# Fitting a minibinder to a Pseudonocardia cupin

A surface that mixes oily side chains, charged groups and exposed backbone poses a chemical problem: a binder must cover the nonpolar parts without stripping polar groups of water and leaving them unpaired. The site here, on a cupin type-2 domain-containing protein from Pseudonocardia, offered such a mixture across its strands and loops. The starting binder had 64 residues and three helices.

Target sequence: MRVVNLSAAEAFESPGHSGVAPRWVQGGPRTPVDRFTVVLSHYEPGGQAEPAAQPAETVYVILSGRLTFESEGDRVPAGPRDTVHFAKGEVRSVTNEGDGPADMLVIRATS

Starting binder: MRRFFRRGYRYLAKIPKRFLRERGVPEEDWDYLAEVLIYALDTGDPEAVGLSEEDYFKLLAYFI

Folding the sequences together gives this model.
Amino acid sequence: MRVVNLSAAEAFESPGHSGVAPRWVQGGPRTPVDRFTVVLSHYEPGGQAEPAAQPAETVYVILSGRLTFESEGDRVPAGPRDTVHFAKGEVRSVTNEGDGPADMLVIRATS
Amino acid sequence: MRRFFRRGYRYLAKIPKRFLRERGVPEEDWDYLAEVLIYALDTGDPEAVGLSEEDYFKLLAYFI
Repeated sequence: MRVVNLSAAEAFESPGHSGVAPRWVQGGPRTPVDRFTVVLSHYEPGGQAEPAAQPAETVYVILSGRLTFESEGDRVPAGPRDTVHFAKGEVRSVTNEGDGPADMLVIRATS
Repeated sequence: MRRFFRRGYRYLAKIPKRFLRERGVPEEDWDYLAEVLIYALDTGDPEAVGLSEEDYFKLLAYFI
């Protein structure tokens, strides 16, 4: 059993993002996992993730604020307690179009 | 579904090549090494292709 407090989660740099502050919750260098990783991403107002094909199946869980997700021309806003699923190989982008911060979990299969 | 997967595969190669470019890898090696990086992403096993754990986590960071 391993517990990670979100406020103590290890920060890392995420190229291809602007105004985004990610942290390893589970599955980072200090928190090994077998099947899936968990990242906490903090988005400032106007924060963005550039279009990227997902290397594995991914679920985003919105904790606070609102984020706009885009894939293949579909744009969908998501708010607290919403989940957004992407299949492996699906291209996603994310934007905080709001005037306040947003937090989400990124849950991704290891393969 | 296979057609969409093939399109996603082309986008999958864009970030591995960007990663290589940003690390100063010569362009002549990008096609080969991008396939190596895609294999590491697909399997979750960077050691199998000689990719350091540190570089693997840096690569993963592009996709968050």

All structures and changes in binding described here were computed, and none was measured. Each trial added mutations to the best design so far, called the reference, and was compared with it.

## Trial 1: L12F

The predicted effect of L12F was that binding became neither stronger nor weaker. In helix 1, leucine had rested on target A53, and the larger phenylalanine also reached target P55. The backbone of binder D42 gained a hydrogen bond to target K88, but these additions brought no clear advantage, and the starting design remained the reference.

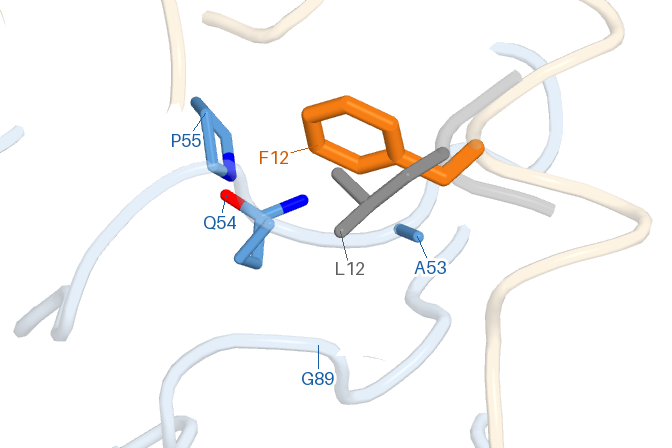
L12F beside target A53, Q54, P55 and G89, with the old side chain gray, the new one orange and target residues blue. Each close-up shows one of several predicted models, with close polar atoms joined by dashes; some don't hold up in repeat predictions, and the text doesn't count them.

## Trial 2: Y62V and I64V

After Y62V and I64V, the binder was predicted to hold the target far more loosely than the reference did. Y62, in helix 3, had lain against target P15. The terminal I64 had nestled among target F12, V39 and V106, its backbone hydrogen-bonded to target H17 and R92. The variant could not be placed reliably and was dropped. Smaller side chains may have left gaps at either position.

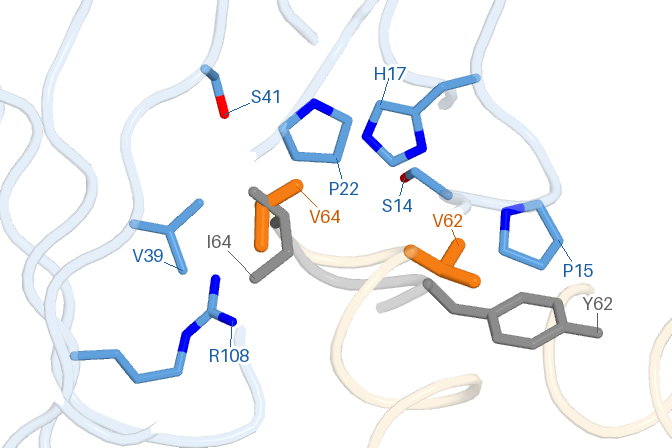
I64V and Y62V near target P15, H17, V39 and R108.

## Trial 3: D42P

Carrying D42P, the binder formed a modelled interaction much weaker than that of the reference. D42, in helix 2, had made a salt bridge with target K88. Proline removes the charge and can disrupt a helix, and either effect could explain why no dependable binding arrangement emerged. Aspartate stayed.

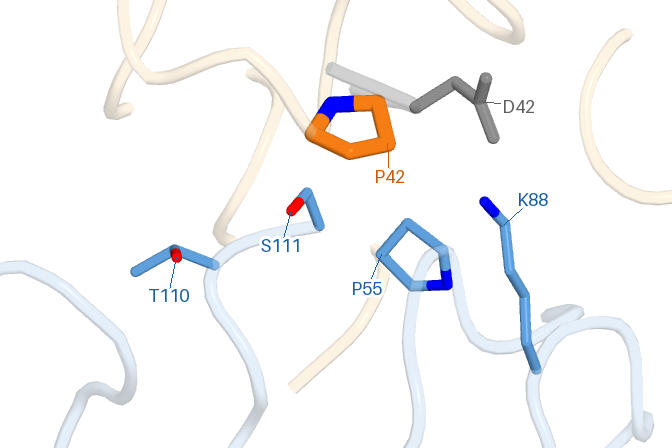
D42P near target P55 and K88, with the variant laid onto the earlier design's pose.

## Trial 4: L12I, E22D and F57Y

The L12I, E22D and F57Y variant was computed to engage the target about as strongly as the reference. In helix 1, I12 only grazed target A53, and D22 lost the glancing contact with target P15. In helix 3, Y57 still covered target W24, G28 and P29, and added a hydrogen bond to the backbone of target G27. The D42 backbone bond to target K88 reappeared. Small gains and losses may have cancelled, and nothing was retained.

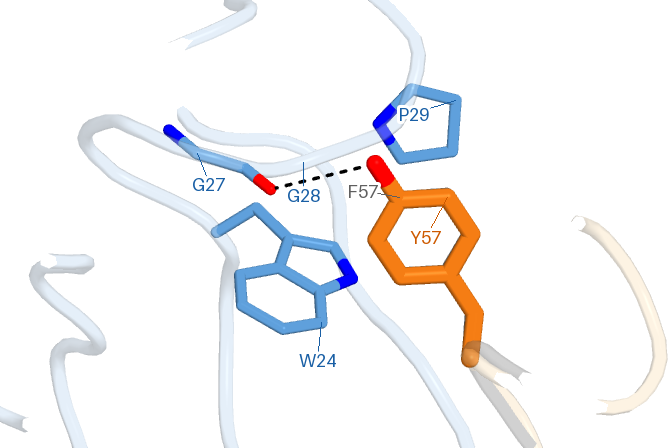
F57Y beside target W24, G27, G28 and P29.

## Trial 5: R18K, Y62L and F63M

R18K, Y62L and F63M brought a large predicted loss in complex formation. R18, in helix 1, had paired with target E50, and Y62 had covered target P15. F63, in helix 3, had leaned on target A53 and P55 while its backbone bonded to target R92 and R108. The rejected variant gave no trustworthy complex. Lysine preserved the charge, so losing the aromatic rings was a plausible cause, though untested alone.

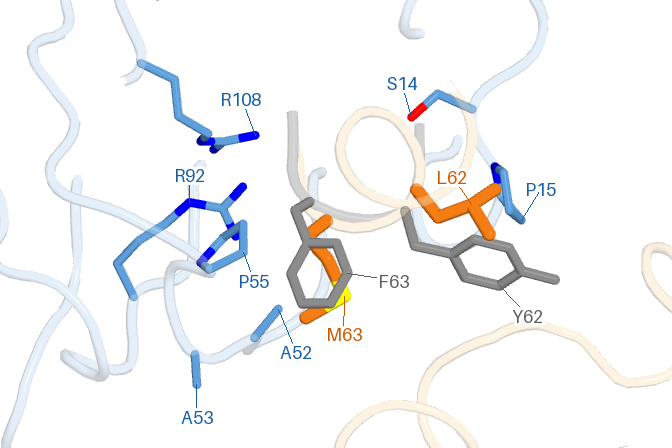
F63M and Y62L near target P15, A53, P55, R92 and R108.

## Trial 6: L41Q, F63E and I64V

Predicted affinity after L41Q, F63E and I64V was sharply reduced. L41, in helix 2, and F63 had both touched target P55. The mutations put polar groups in place of that nonpolar cover and also shortened the terminal side chain. With the variant's placement uncertain, the blame could not be divided, and all were discarded.

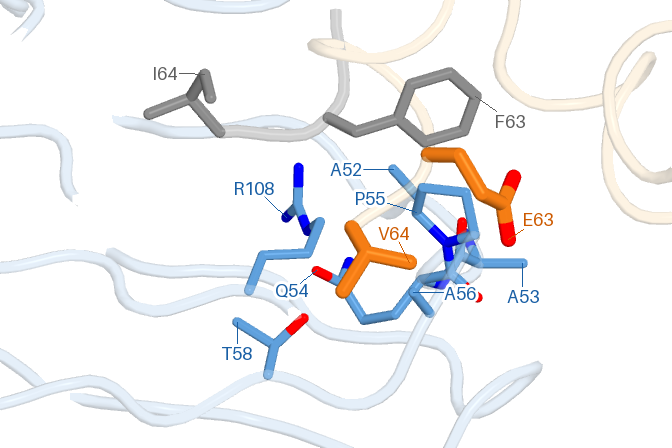
I64V and F63E near target A53, P55 and R108, with the variant laid onto the earlier design's pose.

## Trial 7: F4H

F4H was expected to leave binding essentially unchanged. Neither phenylalanine nor histidine at this early position in helix 1 kept steady contact with the target, which probably explains the indifference. The reference stood.

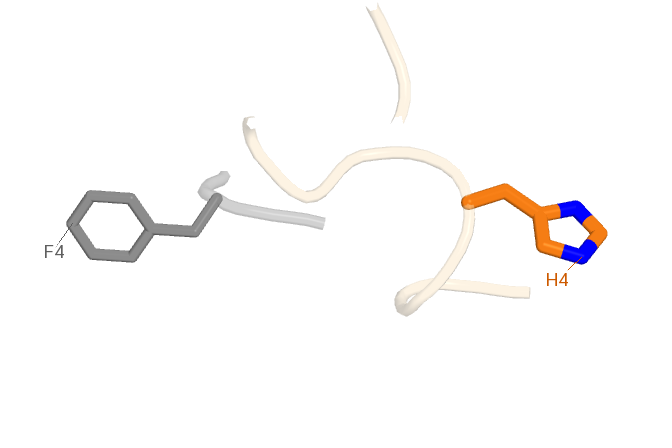
F4H, with the old binder laid onto the new pose and no target residue close enough to draw.

## Trial 8: L60R

After L60R, the binder's computed hold on the target was far looser than the reference's. L60, in helix 3, had only brushed target R108, yet the variant found no convincing placement. A new positive charge may have repelled that arginine, or losing leucine may have disturbed the binder's own packing. Leucine was kept.

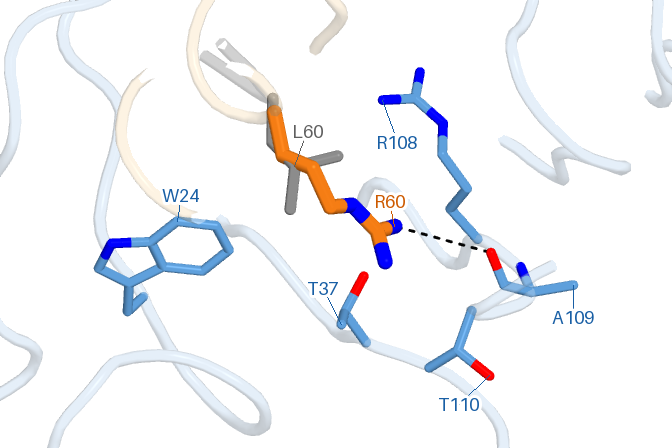
L60R near target W24, T37, R108 and T110.

## Trial 9: F5I, P16A and F57M

Carrying F5I, P16A and F57M, the binder formed a stronger predicted interaction and became the new reference. Positions 5 and 16, in helix 1, had no lasting target contact before or after. M57 covered target W24, G28 and P29 as phenylalanine had, and the D42 backbone again bonded to target K88, as it had in trials without a gain. The contacts therefore explained little. Alanine may have steadied the helix, or flexible methionine may have fitted better.

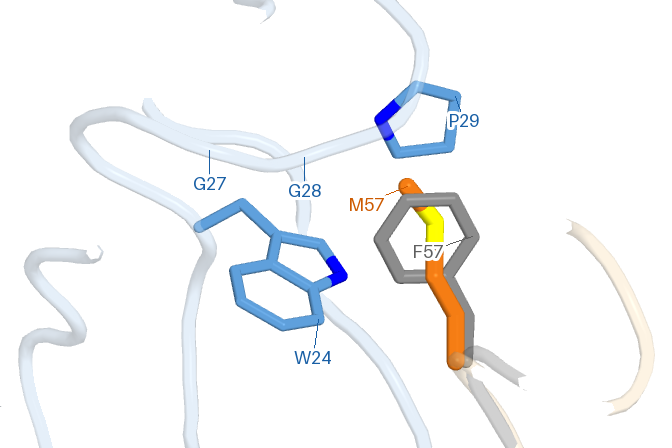
F57M beside target W24, G27, G28 and P29.

## Trial 10: M57S, A61L and I64L

The M57S, A61L and I64L variant engaged the target much less strongly than the reference in the model, and its placement was unreliable. Serine offered little to cover target W24, G28 and P29. A61, in helix 3, and I64 had both touched target F12, where added bulk and altered branching could have caused crowding. Any of these might have mattered, and none was kept.

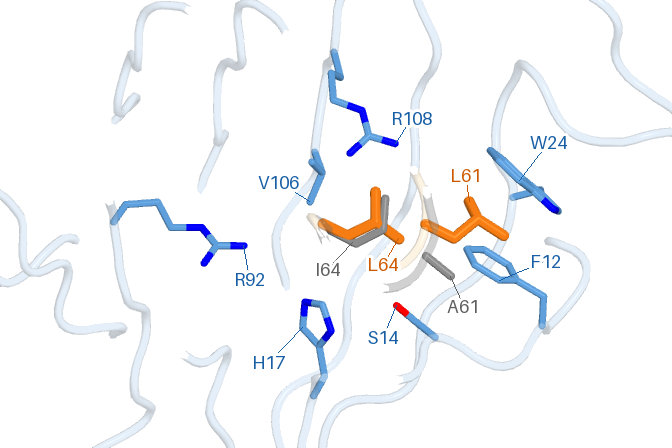
I64L and A61L near target F12, H17, R92 and V106.

## Trial 11: L12F

L12F, tried on the updated reference, produced a predicted gain in complex formation and was carried forward. Where leucine had touched target A53, the ring now spread over target A53, Q54, P55 and G89. Binder R7 also gained a salt bridge with target E72. The same mutation had been neutral in trial 1, suggesting that the intervening mutations let the ring settle more fully against the target.

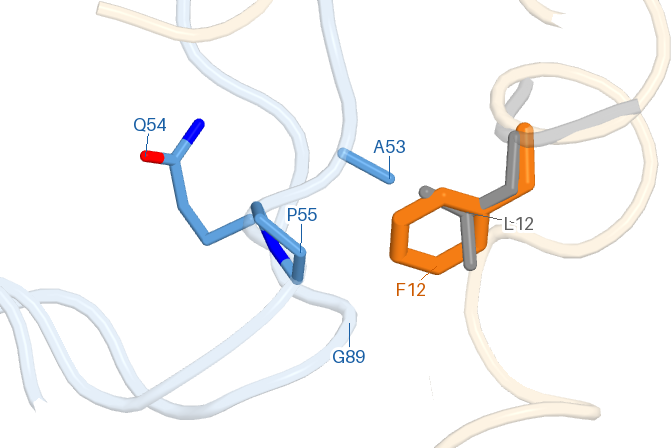
L12F beside target A53, Q54, P55 and G89.

## Trial 12: F4L and E53D

Computed affinity after F4L and E53D was about the same. Binder positions 4, in helix 1, and 53, in helix 3, lacked persistent target contacts with either the old or the new residues. These conservative swaps apparently had little to act on, and neither was adopted.

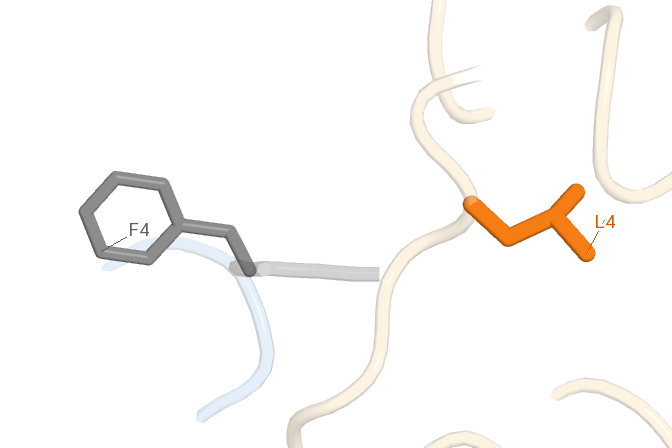
F4L, with the old binder laid onto the new pose and no target residue near enough to draw.

## Trial 13: I15L, Y62F and F63N

The predicted effect of I15L, Y62F and F63N was much weaker binding. In helix 1, position 15 traded its packing on target A52 for a faint touch on A53, while F62 still covered target P15. N63 gave up target P55 and R108 and instead hydrogen-bonded to target S14, P15, G16, E50 and R92.

Other contacts shifted too. Binder Y11, L41 and Y56 found new partners, but D42 lost its salt bridge to target K88, and M57 left target W24 and G28. The new polar bonds apparently did not repay these losses, and the variant was set aside.

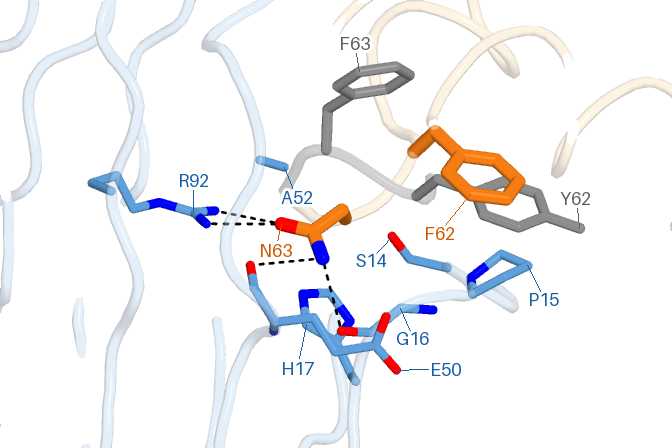
F63N and Y62F near target S14, P15, G16, E50 and R92.

## Trial 14: L41F

After L41F, the binder was expected to hold the target far more loosely than the reference did. The ring touched target P55 just as leucine had, while binder L60 gained contact with P55 and binder F63 with target A52. Binder R7 moved against target E72, losing its packing on target G89 and E90 and its salt bridge with E90. The extra bulk may have shifted neighbouring helices, though the contacts did not fully explain so large a loss. Leucine stayed.

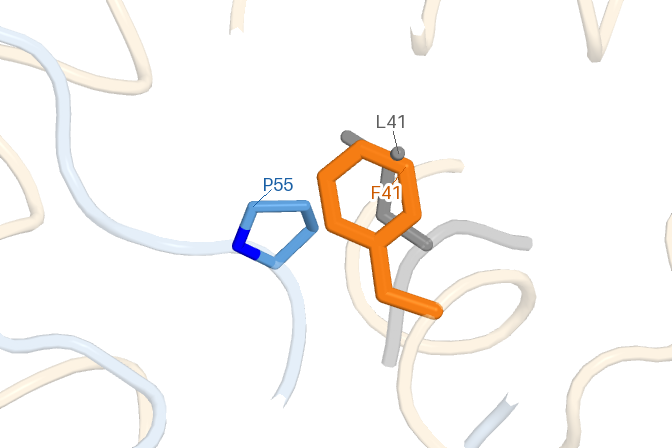
L41F beside target P55.

## Trial 15: Y11E and M57R

Carrying Y11E and M57R, the binder formed a predicted interaction that roughly matched the reference's. In helix 1, E11 kept tyrosine's contact with target V91 but lost target P51. R57 still lay across target W24, G28 and P29, presumably using its hydrocarbon stem, and added hydrogen bonds to the backbone of target G27 and G28. The changes may have offset each other, and neither was retained.

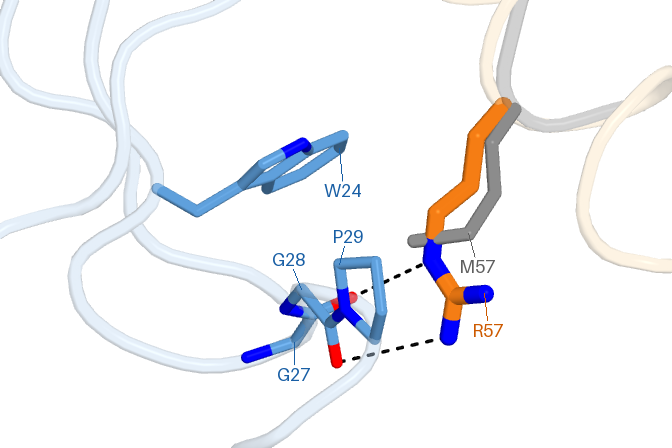
M57R beside target W24, G27, G28 and P29.

## Trial 16: I15E, Y62N and I64Y

The I15E, Y62N and I64Y variant was predicted to engage the target far less strongly than the reference, and was rejected. E15 replaced packing on target A52 with a negative charge close to target E50. N62 still touched target P15. Y64 kept isoleucine's contacts, reached target W24 and R108, and hydrogen-bonded to target T37.

Binder K14 gained bonds to target E50 and P51, and binder A61 to target S14, while L41 lost target P55. Charge repulsion or crowding at the terminus may have outweighed the added contacts.

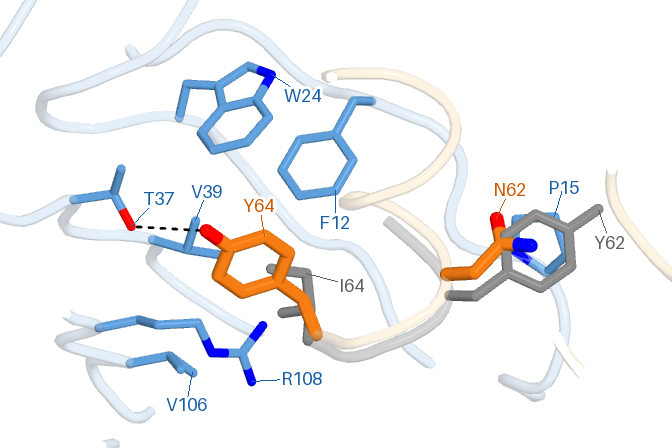
I64Y and Y62N near target F12, P15, W24, T37, V39 and V106.

## Trial 17: R2S and F4Q

R2S and F4Q yielded a predicted gain in complex formation, making this variant the reference. Neither position had been in steady contact with the target. Now S2, in the opening loop, skimmed target K88, while binder Q4 and I5 settled against it. Removing arginine may have eased the approach to this lysine, or glutamine may have suited it better than the residues tried earlier. Their contributions were not separated.

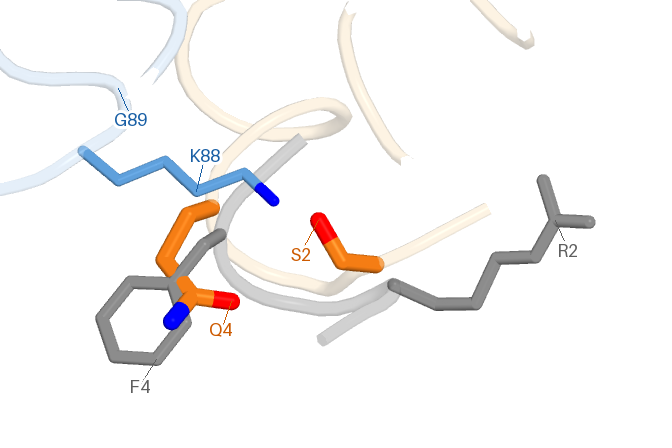
F4Q and R2S near target K88 and G89.

## Trial 18: G8P

Modelled affinity after G8P was reduced. G8, in helix 1, had lightly touched target A53 and G89. Proline pressed against G89, but binder Q4 and I5 lost target K88, and binder F12 lost G89. It probably bent the helix or wedged it away from the surface, so glycine remained.

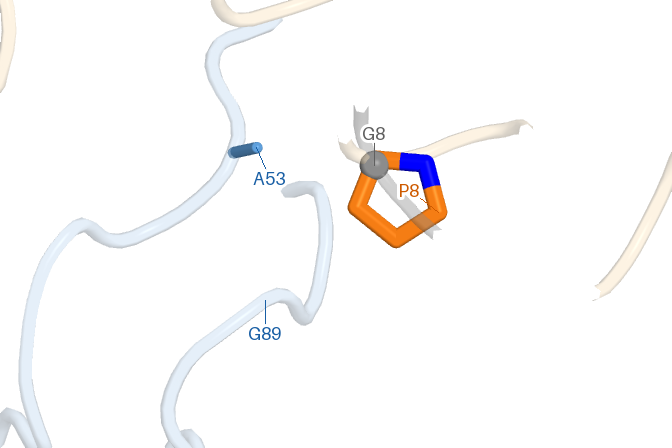
G8P beside target A53 and G89.

## Trial 19: Q4F, F12Y and D45N

The computed effect of Q4F, F12Y and D45N was much weaker binding. F4 still rested on target K88, and binder position 45, in a loop, stayed clear of the target. Y12 kept target A53, Q54 and P55, but exchanged packing on G89 for hydrogen bonds to the backbone of Q54 and G89. Burying a hydroxyl may have cost more than those bonds returned, although the contacts left the size of the loss unexplained. None of the mutations was kept.

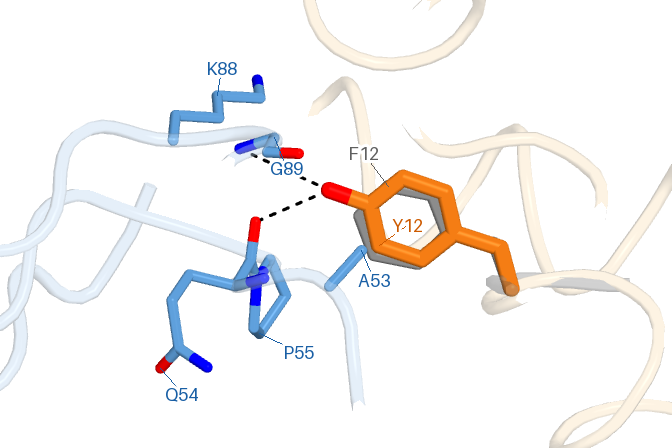
F12Y near target A53, Q54, P55, K88 and G89.

## The best design

The design from trial 17 was best overall, carrying R2S, F4Q, F5I, L12F, P16A and F57M. Its predicted binding was far stronger than the starting binder's, and its interface was modelled with confidence.

Final binder: MSRQIRRGYRYFAKIAKRFLRERGVPEEDWDYLAEVLIYALDTGDPEAVGLSEEDYMKLLAYFI

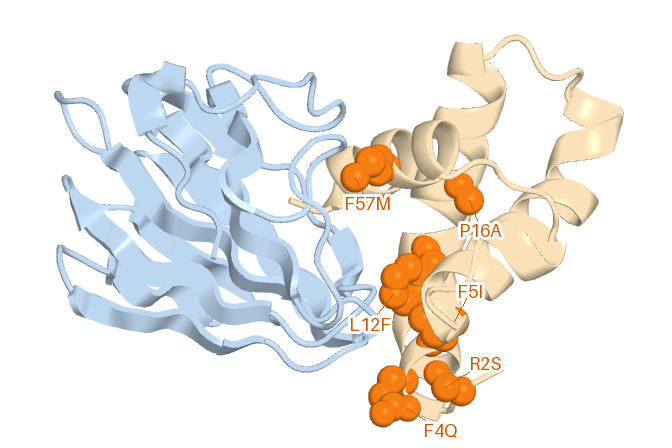
The whole final complex, with the target pale blue, the binder pale orange and side chains that differ from the start as orange spheres.

## What this target wants from a binder

The predictions favored keeping the binder's end intact: A61 against target F12, Y62 on target P15, F63 on target P55, and I64 among target F12, V39 and V106, with backbone bonds to target H17, R92 and R108. Every variant that altered positions 62 to 64 fared far worse, although each carried several mutations.

In helix 1, they favored phenylalanine at 12 over target A53, Q54, P55 and G89, once other mutations were in place, and glycine over proline at 8. The best design also had Q4 and I5 against target K88, Y11 on target P51 and V91, nonpolar I15 on target A52, and positive R18 opposite target E50. Helix 2 did best with leucine at 41 on target P55 and aspartate at 42 paired with target K88. Position 57 appeared to accept varied side chains large enough to span target W24, G28 and P29.

The clearest things to avoid were proline at 8 or 42, phenylalanine at 41 and arginine at 60. A negative charge at 15 and tyrosine at 12 were suspect but never tested alone. Extra hydrogen bonds did not reliably improve predicted binding, so the models favored a close nonpolar fit that preserved the existing charge pairs and backbone bonds.